Student: The target is primosomal replication protein N from Gammaproteobacteria.

Target sequence: MAENSSVLTGTLCTSPRKKISPAGIPHTYIVMDHRSQQVEAGFPREIYCRMTVVISGKENQITNNKLVKGSNIKASGYLVWHQGRNGSPKIVLHAHSIELMN

Starting antibody Fv, numbered sequentially along its heavy (H:) and light (L:) chains: VH: QVQLQQPGAEVVKPGASVRLSCKASGYDIDDHHMNWVKQRPGQGLEWIGNIYAELDVANHNEKFKSKATLTADTSSSTAYMQLSSLTSDDSAVYYCARFNNTQARWDYWGQGTTLTVSS VL: DVQMTQSPASLSVSVGETVTITCRASENIRTFLAWYQQKQGKSPQLLVYAASSLEAGVPSRFSGSGSGTQYSLKINSLQSEDFGSYYCQHLFTSDYTFGSGTKLEIK

Tutor: Every structure and binding effect we discuss is computed, and none is measured.

Student: Does H:H33F+H:W106F+L:S53N tend to improve or spoil binding?

Tutor: It tends to spoil predicted binding, so the starting design remains our template. In CDR-H1, H:H33 hydrogen-bonds to the target's R50. Phenylalanine lies against target residues C13, T14, V31 and R50 but cannot make that bond, and H:N101 also loses touch with R50. The other edited positions have no lasting target contact before or after. Losing a polar partner for R50 may be the cost, though the edits are not separated.

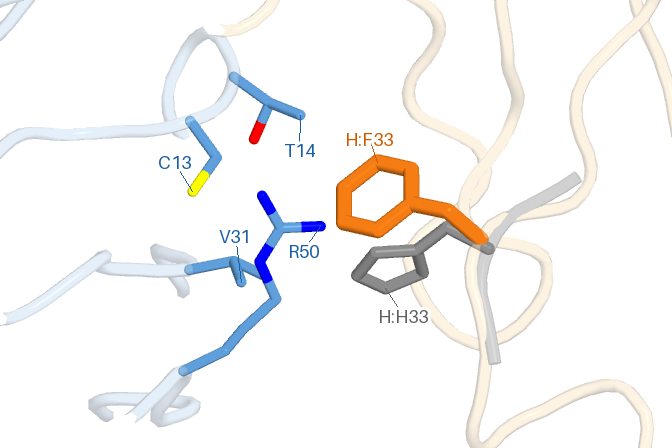
H:H33F beside C13, T14, V31 and R50, with the old side chain gray, the new one orange and target residues blue. Dashes in these pictures mark polar contacts in a single prediction; some don't hold up in repeat predictions, and the text doesn't count them.

Student: Should I expect L:F32R to boost binding?

Tutor: No, expect a steep decline in predicted binding. L:F32, in CDR-L1, rests against the target's R35 and Y48, whereas the arginine variant cannot be placed reliably on the target. An aromatic ring suits both neighbors, and replacing it with a positive charge probably repels R35.

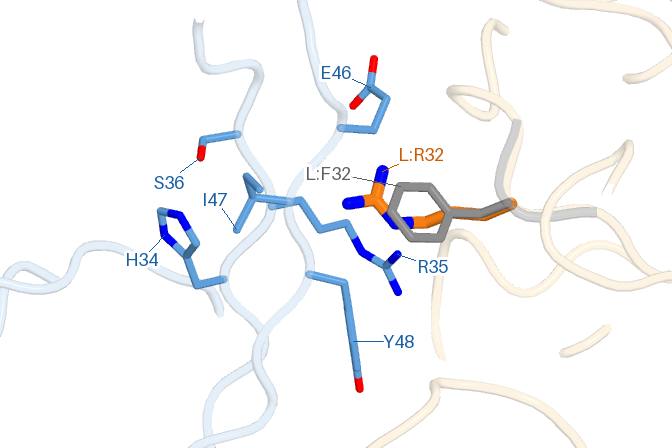
L:F32R overlaid on the template's pose, near target residues R35, E46 and Y48.

Student: Is H:Y52L+H:V57L+L:R30H an upgrade or a downgrade?

Tutor: A large predicted downgrade. In the template's CDR-H2, H:Y52 covers the target's C13, T14 and V31, and H:V57 meets S15 and R17. In CDR-L1, L:R30 forms a salt bridge with E46. The variant has no dependable binding pose. It gives up a ring, enlarges a small side chain and probably loses a charge, and any of these could be responsible.

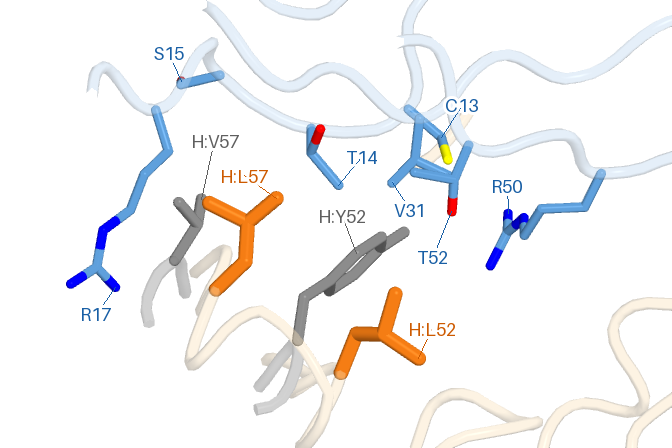
H:Y52L and H:V57L among target residues C13, T14, S15, R17 and V31.

Student: If L:F32K were made, would binding suffer?

Tutor: Yes, predicted binding would suffer badly. The ring's contacts with the target's R35 and Y48 again give way to an uncertain pose. Lysine and arginine differ in shape but fare alike, which suggests that this spot needs the ring, rejects positive charge, or both.

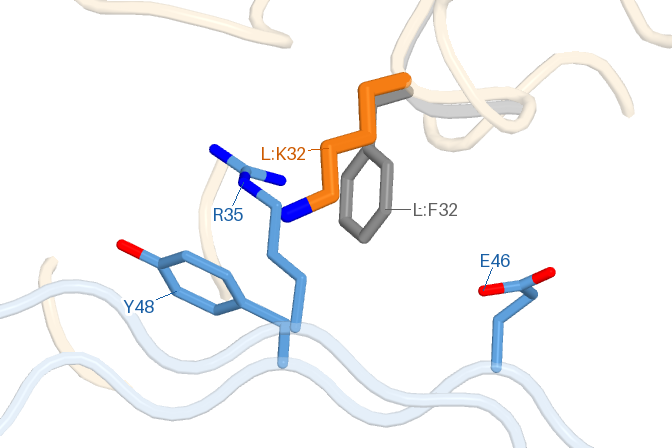
L:F32K overlaid on the template's pose, near target residues R35, E46 and Y48.

Student: Does L:T31K tend to help or hurt binding?

Tutor: It seems to do neither in the predictions, so the template stands. This CDR-L1 threonine only grazes the target's E46. Lysine could in principle pair with that acid, but it finds no lasting partner. Elsewhere, L:S94 picks up a contact with C13. Position L:31 appears too peripheral for the added charge to matter.

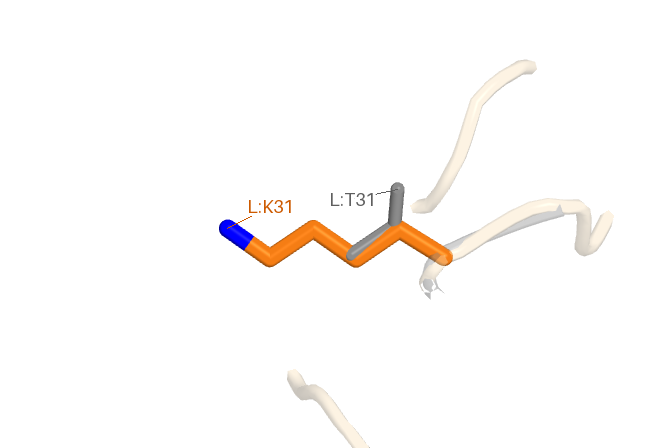
L:T31K with the old binder overlaid on the new pose, and no target residue close enough to draw.

Student: Should I expect L:F92P to strengthen binding?

Tutor: Yes, a boost is predicted, and this design becomes the template. In CDR-L3, L:F92 leans on the target's R35 and hydrogen-bonds to it through the backbone. Proline keeps the bond and gives up the packing, while neighboring L:T93 settles against T11, C13 and D33. L:Y96 loses its hydrogen bond to R50. Proline restricts the backbone, so it may favor a loop shape that brings L:T93 onto the target.

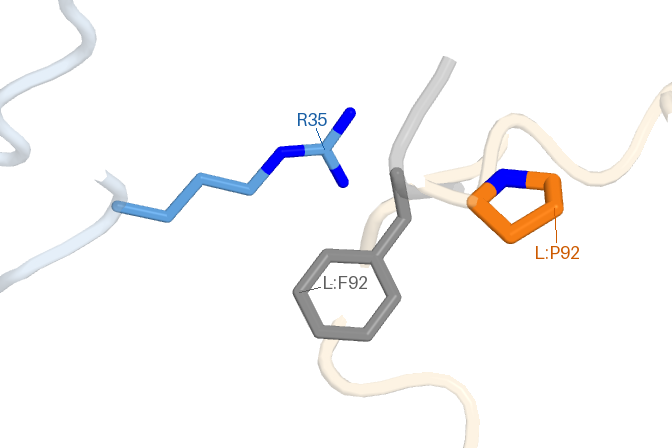
L:F92P beside the target's R35.

Student: For binding, is H:F99Y a step up or down?

Tutor: A predicted step up, and it is carried forward. In CDR-H3, H:F99 contacts the target's Y48 and R50. Tyrosine stays against R50, though the Y48 contact drops out in this model, and L:Y96 regains its hydrogen bond to R50. A ring with a hydroxyl plausibly suits these polar surroundings, but no new direct contact explains the gain.

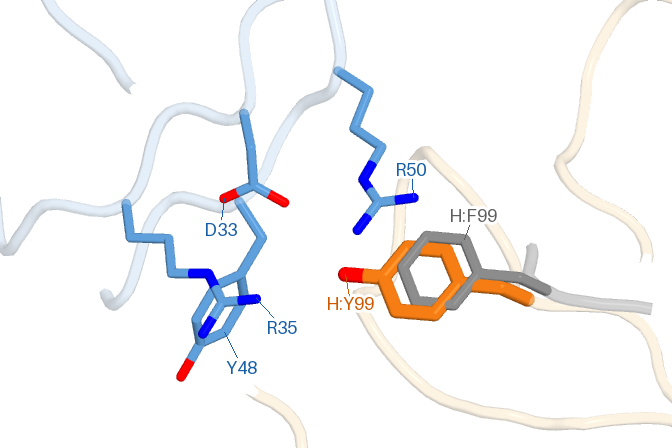
H:F99Y among target residues D33, R35, Y48 and R50.

Student: Would binding suffer with H:A104P?

Tutor: No, it is predicted to hold steady, and the template is unchanged. Alanine and proline at this CDR-H3 position both touch the target's Y48, so either compact, nonpolar side chain seems adequate. A salt bridge appears between H:D56 and R17 without a clear overall benefit.

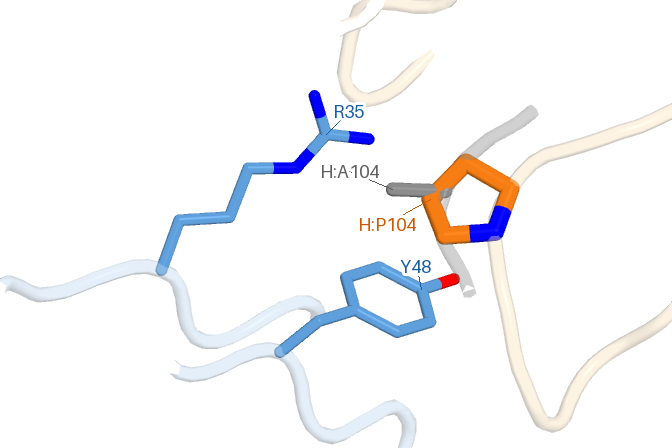
H:A104P near target residues R35 and Y48.

Student: Does H:D28P+H:D30A+H:N59E tend to improve or spoil binding?

Tutor: It tends to improve predicted binding, and all three edits enter the template. In CDR-H2, H:N59 touches the target's K69 and hydrogen-bonds to the C13 backbone. Glutamate reaches further, forming a salt bridge with K69, contacting T14 and hydrogen-bonding to both the side chain and backbone of S15.

In CDR-H1, H:P28 trades the aspartate's hydrogen bonds to N86 and S88 for contact with G87. H:A30 trades a salt bridge with R85 for contact with N86, and H:D31 now hydrogen-bonds to S88. Meanwhile, H:E54 loses its salt bridge with K90, and H:A53 its backbone bond to R85. This design alone cannot tell us which edit deserves the credit.

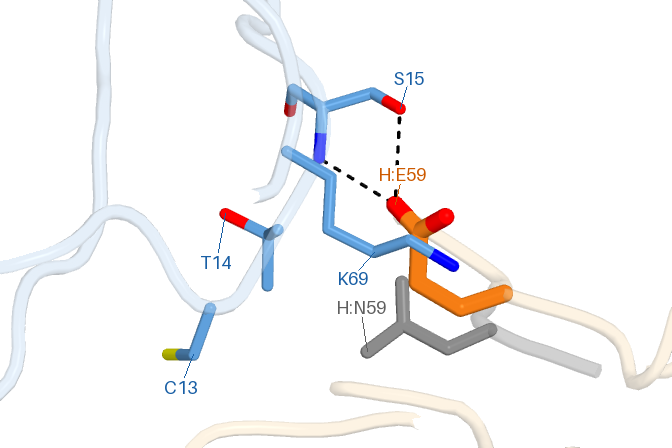
H:N59E among target residues C13, T14, S15 and K69.

Student: Should I expect a boost from H:P28A+H:N101W+H:T102I?

Tutor: No, expect a large drop in predicted binding. In CDR-H3, H:N101 hydrogen-bonds to the target's R50, while tryptophan only lies against it. Position H:102 merely brushes Y48 with either side chain. H:A28 loses the proline's contact with G87 and hardly reaches N86, and H:D31 sits less closely on S88. New contacts from H:A53 and H:E54 around G84 and R85 evidently don't compensate. Replacing a polar partner of R50 with a bulky ring is a plausible cause, but it is not isolated.

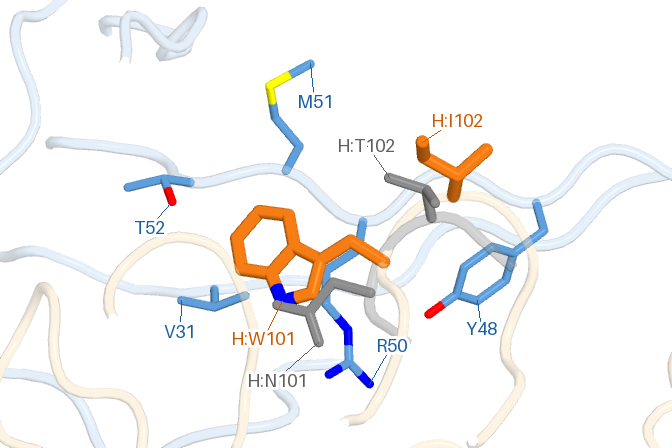
H:N101W and H:T102I near target residues V31, Y48, R50 and T52.

Student: Is H:D31H+H:Y52S+L:Y96R an upgrade or a downgrade?

Tutor: A severe downgrade in the predictions, which yield no trustworthy pose. In the template, H:D31 hydrogen-bonds to the target's S88, H:Y52 lies on V31 and hydrogen-bonds to K90, and L:Y96 just skims R50. Histidine may disturb the S88 bonds, serine is probably too short to replace tyrosine, and arginine puts a positive charge near R50. We cannot apportion the blame.

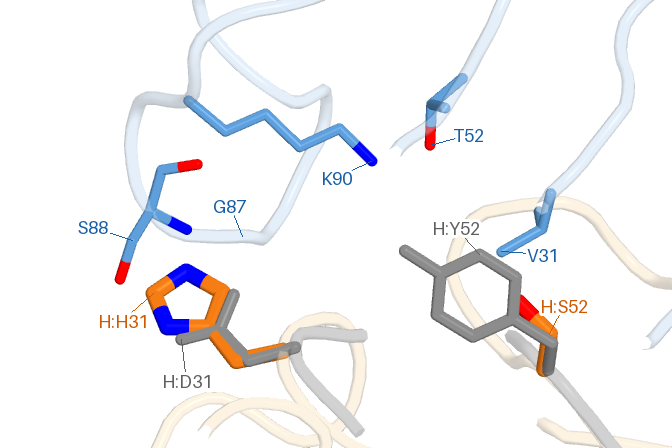
H:D31H and H:Y52S overlaid on the template's pose, near target residues V31, G87, S88 and K90.

Student: If H:E59N were made, would binding suffer?

Tutor: Yes, predicted binding would suffer. Asparagine still touches the target's T14 and K69 and recovers its bond to the C13 backbone, but the K69 salt bridge and S15 hydrogen bonds disappear. H:E54 regains its salt bridge with K90 and H:V57 meets S15, without making up the difference. This reversal isolates the glutamate as a contributor, probably through its charge and reach.

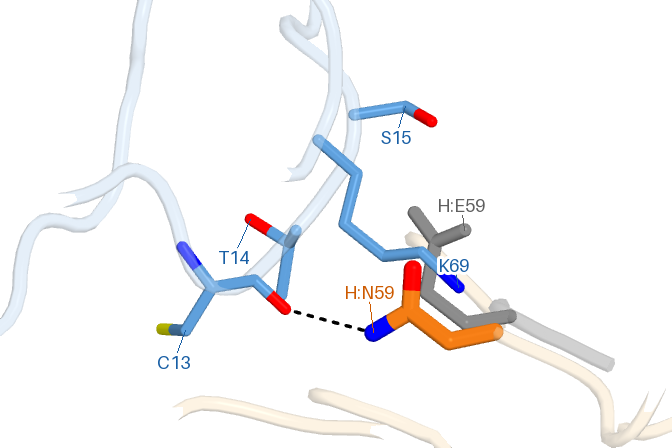
H:E59N among target residues C13, T14, S15 and K69.

Student: Does H:E54D tend to strengthen or weaken binding?

Tutor: It seems to do neither, as modelled, so the glutamate stays. In CDR-H2, H:E54 makes only glancing contact with the target's G87 and K90. The shorter aspartate forms a salt bridge with K90, and the H:L55 backbone gains a hydrogen bond to R17. These contacts don't explain the flat result, though exposed salt bridges often add little because water competes for both charges.

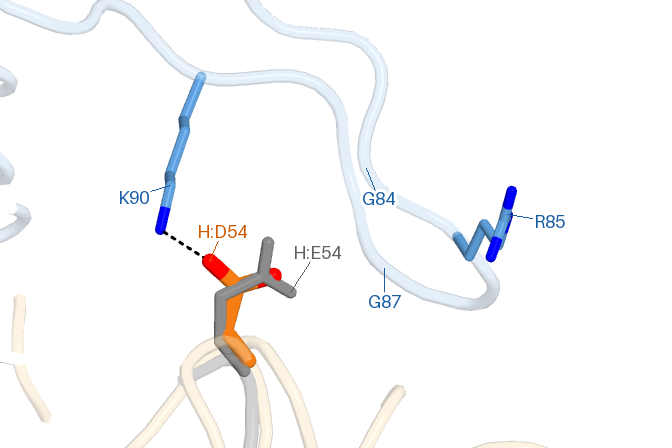
H:E54D near target residues G84, R85, G87 and K90.

Student: Should I expect L:Y96W to boost binding?

Tutor: No, expect predicted binding to decline. This CDR-L3 tyrosine only skims the target's R50 in the template, and tryptophan makes no consistent target contact, although L:L91 gains a backbone hydrogen bond to R35. So small a change in contacts hardly explains the loss. Perhaps the larger ring fits poorly, or the hydroxyl that bonds to R50 in some earlier models matters.

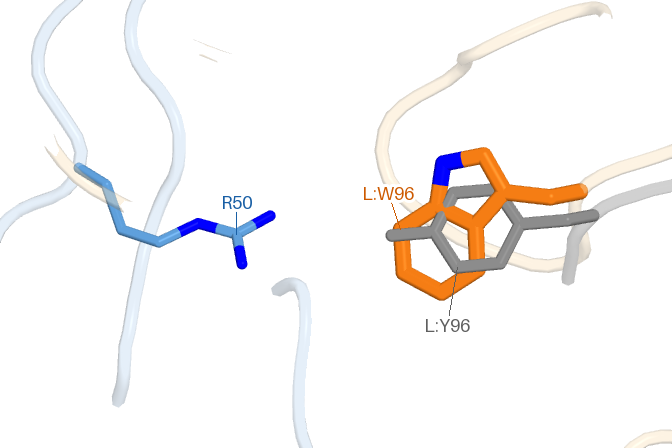
L:Y96W near the target's R50.

Student: On the current template, is H:A104P an upgrade or a downgrade?

Tutor: Neither; it is predicted to be a sideways move, so alanine stays. Proline again preserves the contact with the target's Y48. This time H:N101 loses its hydrogen bond to R50 with no clear penalty, which cautions against blaming that bond alone for the earlier decline involving H:N101W.

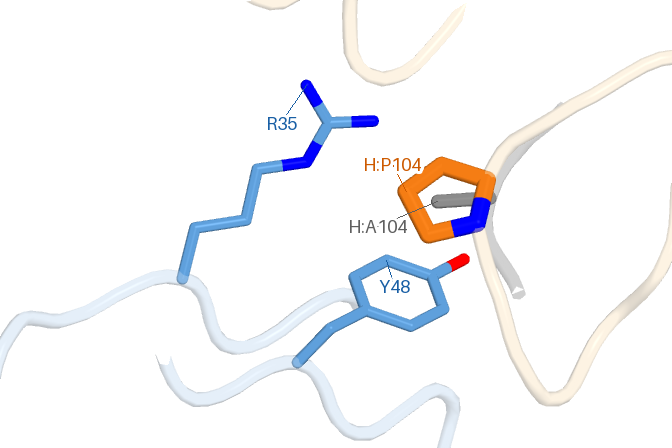
H:A104P beside target residues R35 and Y48.

Student: Would H:Y99A make binding suffer?

Tutor: Yes, binding is predicted to suffer. In the current template, H:Y99 lies against the target's Y48 and R50 and hydrogen-bonds to Y48. Alanine reaches neither, and H:N101 loses its bond to R50. Backbone bonds from L:L91 and L:P92 to R35, and a contact between H:V57 and S15, do not offset this. With tyrosine also beating phenylalanine, both ring and hydroxyl appear useful.

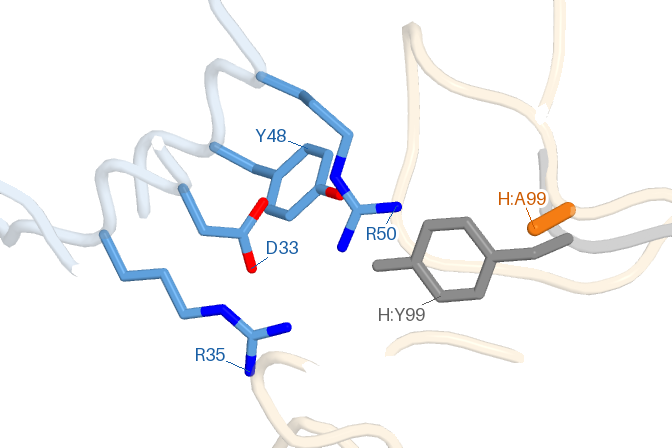
H:Y99A among target residues D33, R35, Y48 and R50.

Student: Which design is best overall?

Tutor: The one carrying H:D28P+H:D30A+H:N59E+H:F99Y+L:F92P. It is predicted to bind far better than the starting design, and its interface is modelled with confidence.

Final sequence: VH: QVQLQQPGAEVVKPGASVRLSCKASGYPIADHHMNWVKQRPGQGLEWIGNIYAELDVAEHNEKFKSKATLTADTSSSTAYMQLSSLTSDDSAVYYCARYNNTQARWDYWGQGTTLTVSS VL: DVQMTQSPASLSVSVGETVTITCRASENIRTFLAWYQQKQGKSPQLLVYAASSLEAGVPSRFSGSGSGTQYSLKINSLQSEDFGSYYCQHLPTSDYTFGSGTKLEIK

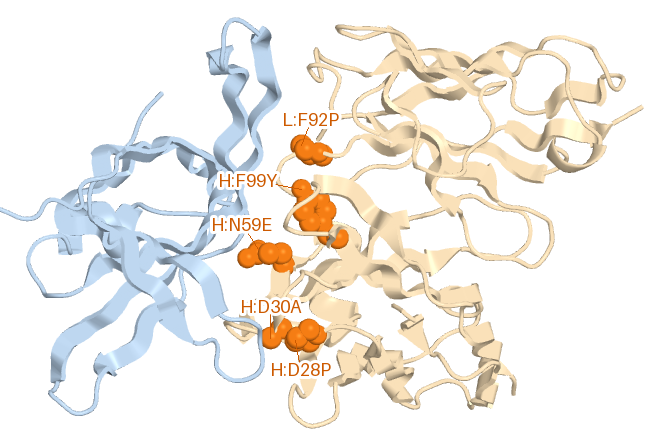
The whole final complex, with the target pale blue, the binder pale orange and side chains that differ from the start as orange spheres.

Student: What does this target want from a binder?

Tutor: The predictions favor aromatic and hydrogen-bonding side chains around the target's R35, Y48 and R50: phenylalanine at L:32, tyrosine at H:99, and tyrosine over tryptophan at L:96. They also favor glutamate at H:59, reaching S15 and K69, and proline at L:92, with L:T93 against T11, C13 and D33.

Evidence from combined edits is less certain. It supports keeping polar H:H33 and H:N101 beside R50, and H:Y52 across V31 and K90. The target's loop from N86 to S88 accommodates compact H:P28 and H:A30, with H:D31 supplying hydrogen bonds. There is some latitude at L:31, H:54 and H:104.

The predictions argue against positive charge at L:32 beside R35, against removing the ring at H:99 or the acid at H:59, and, more tentatively, against swapping R50's polar partners for bulky hydrophobic rings.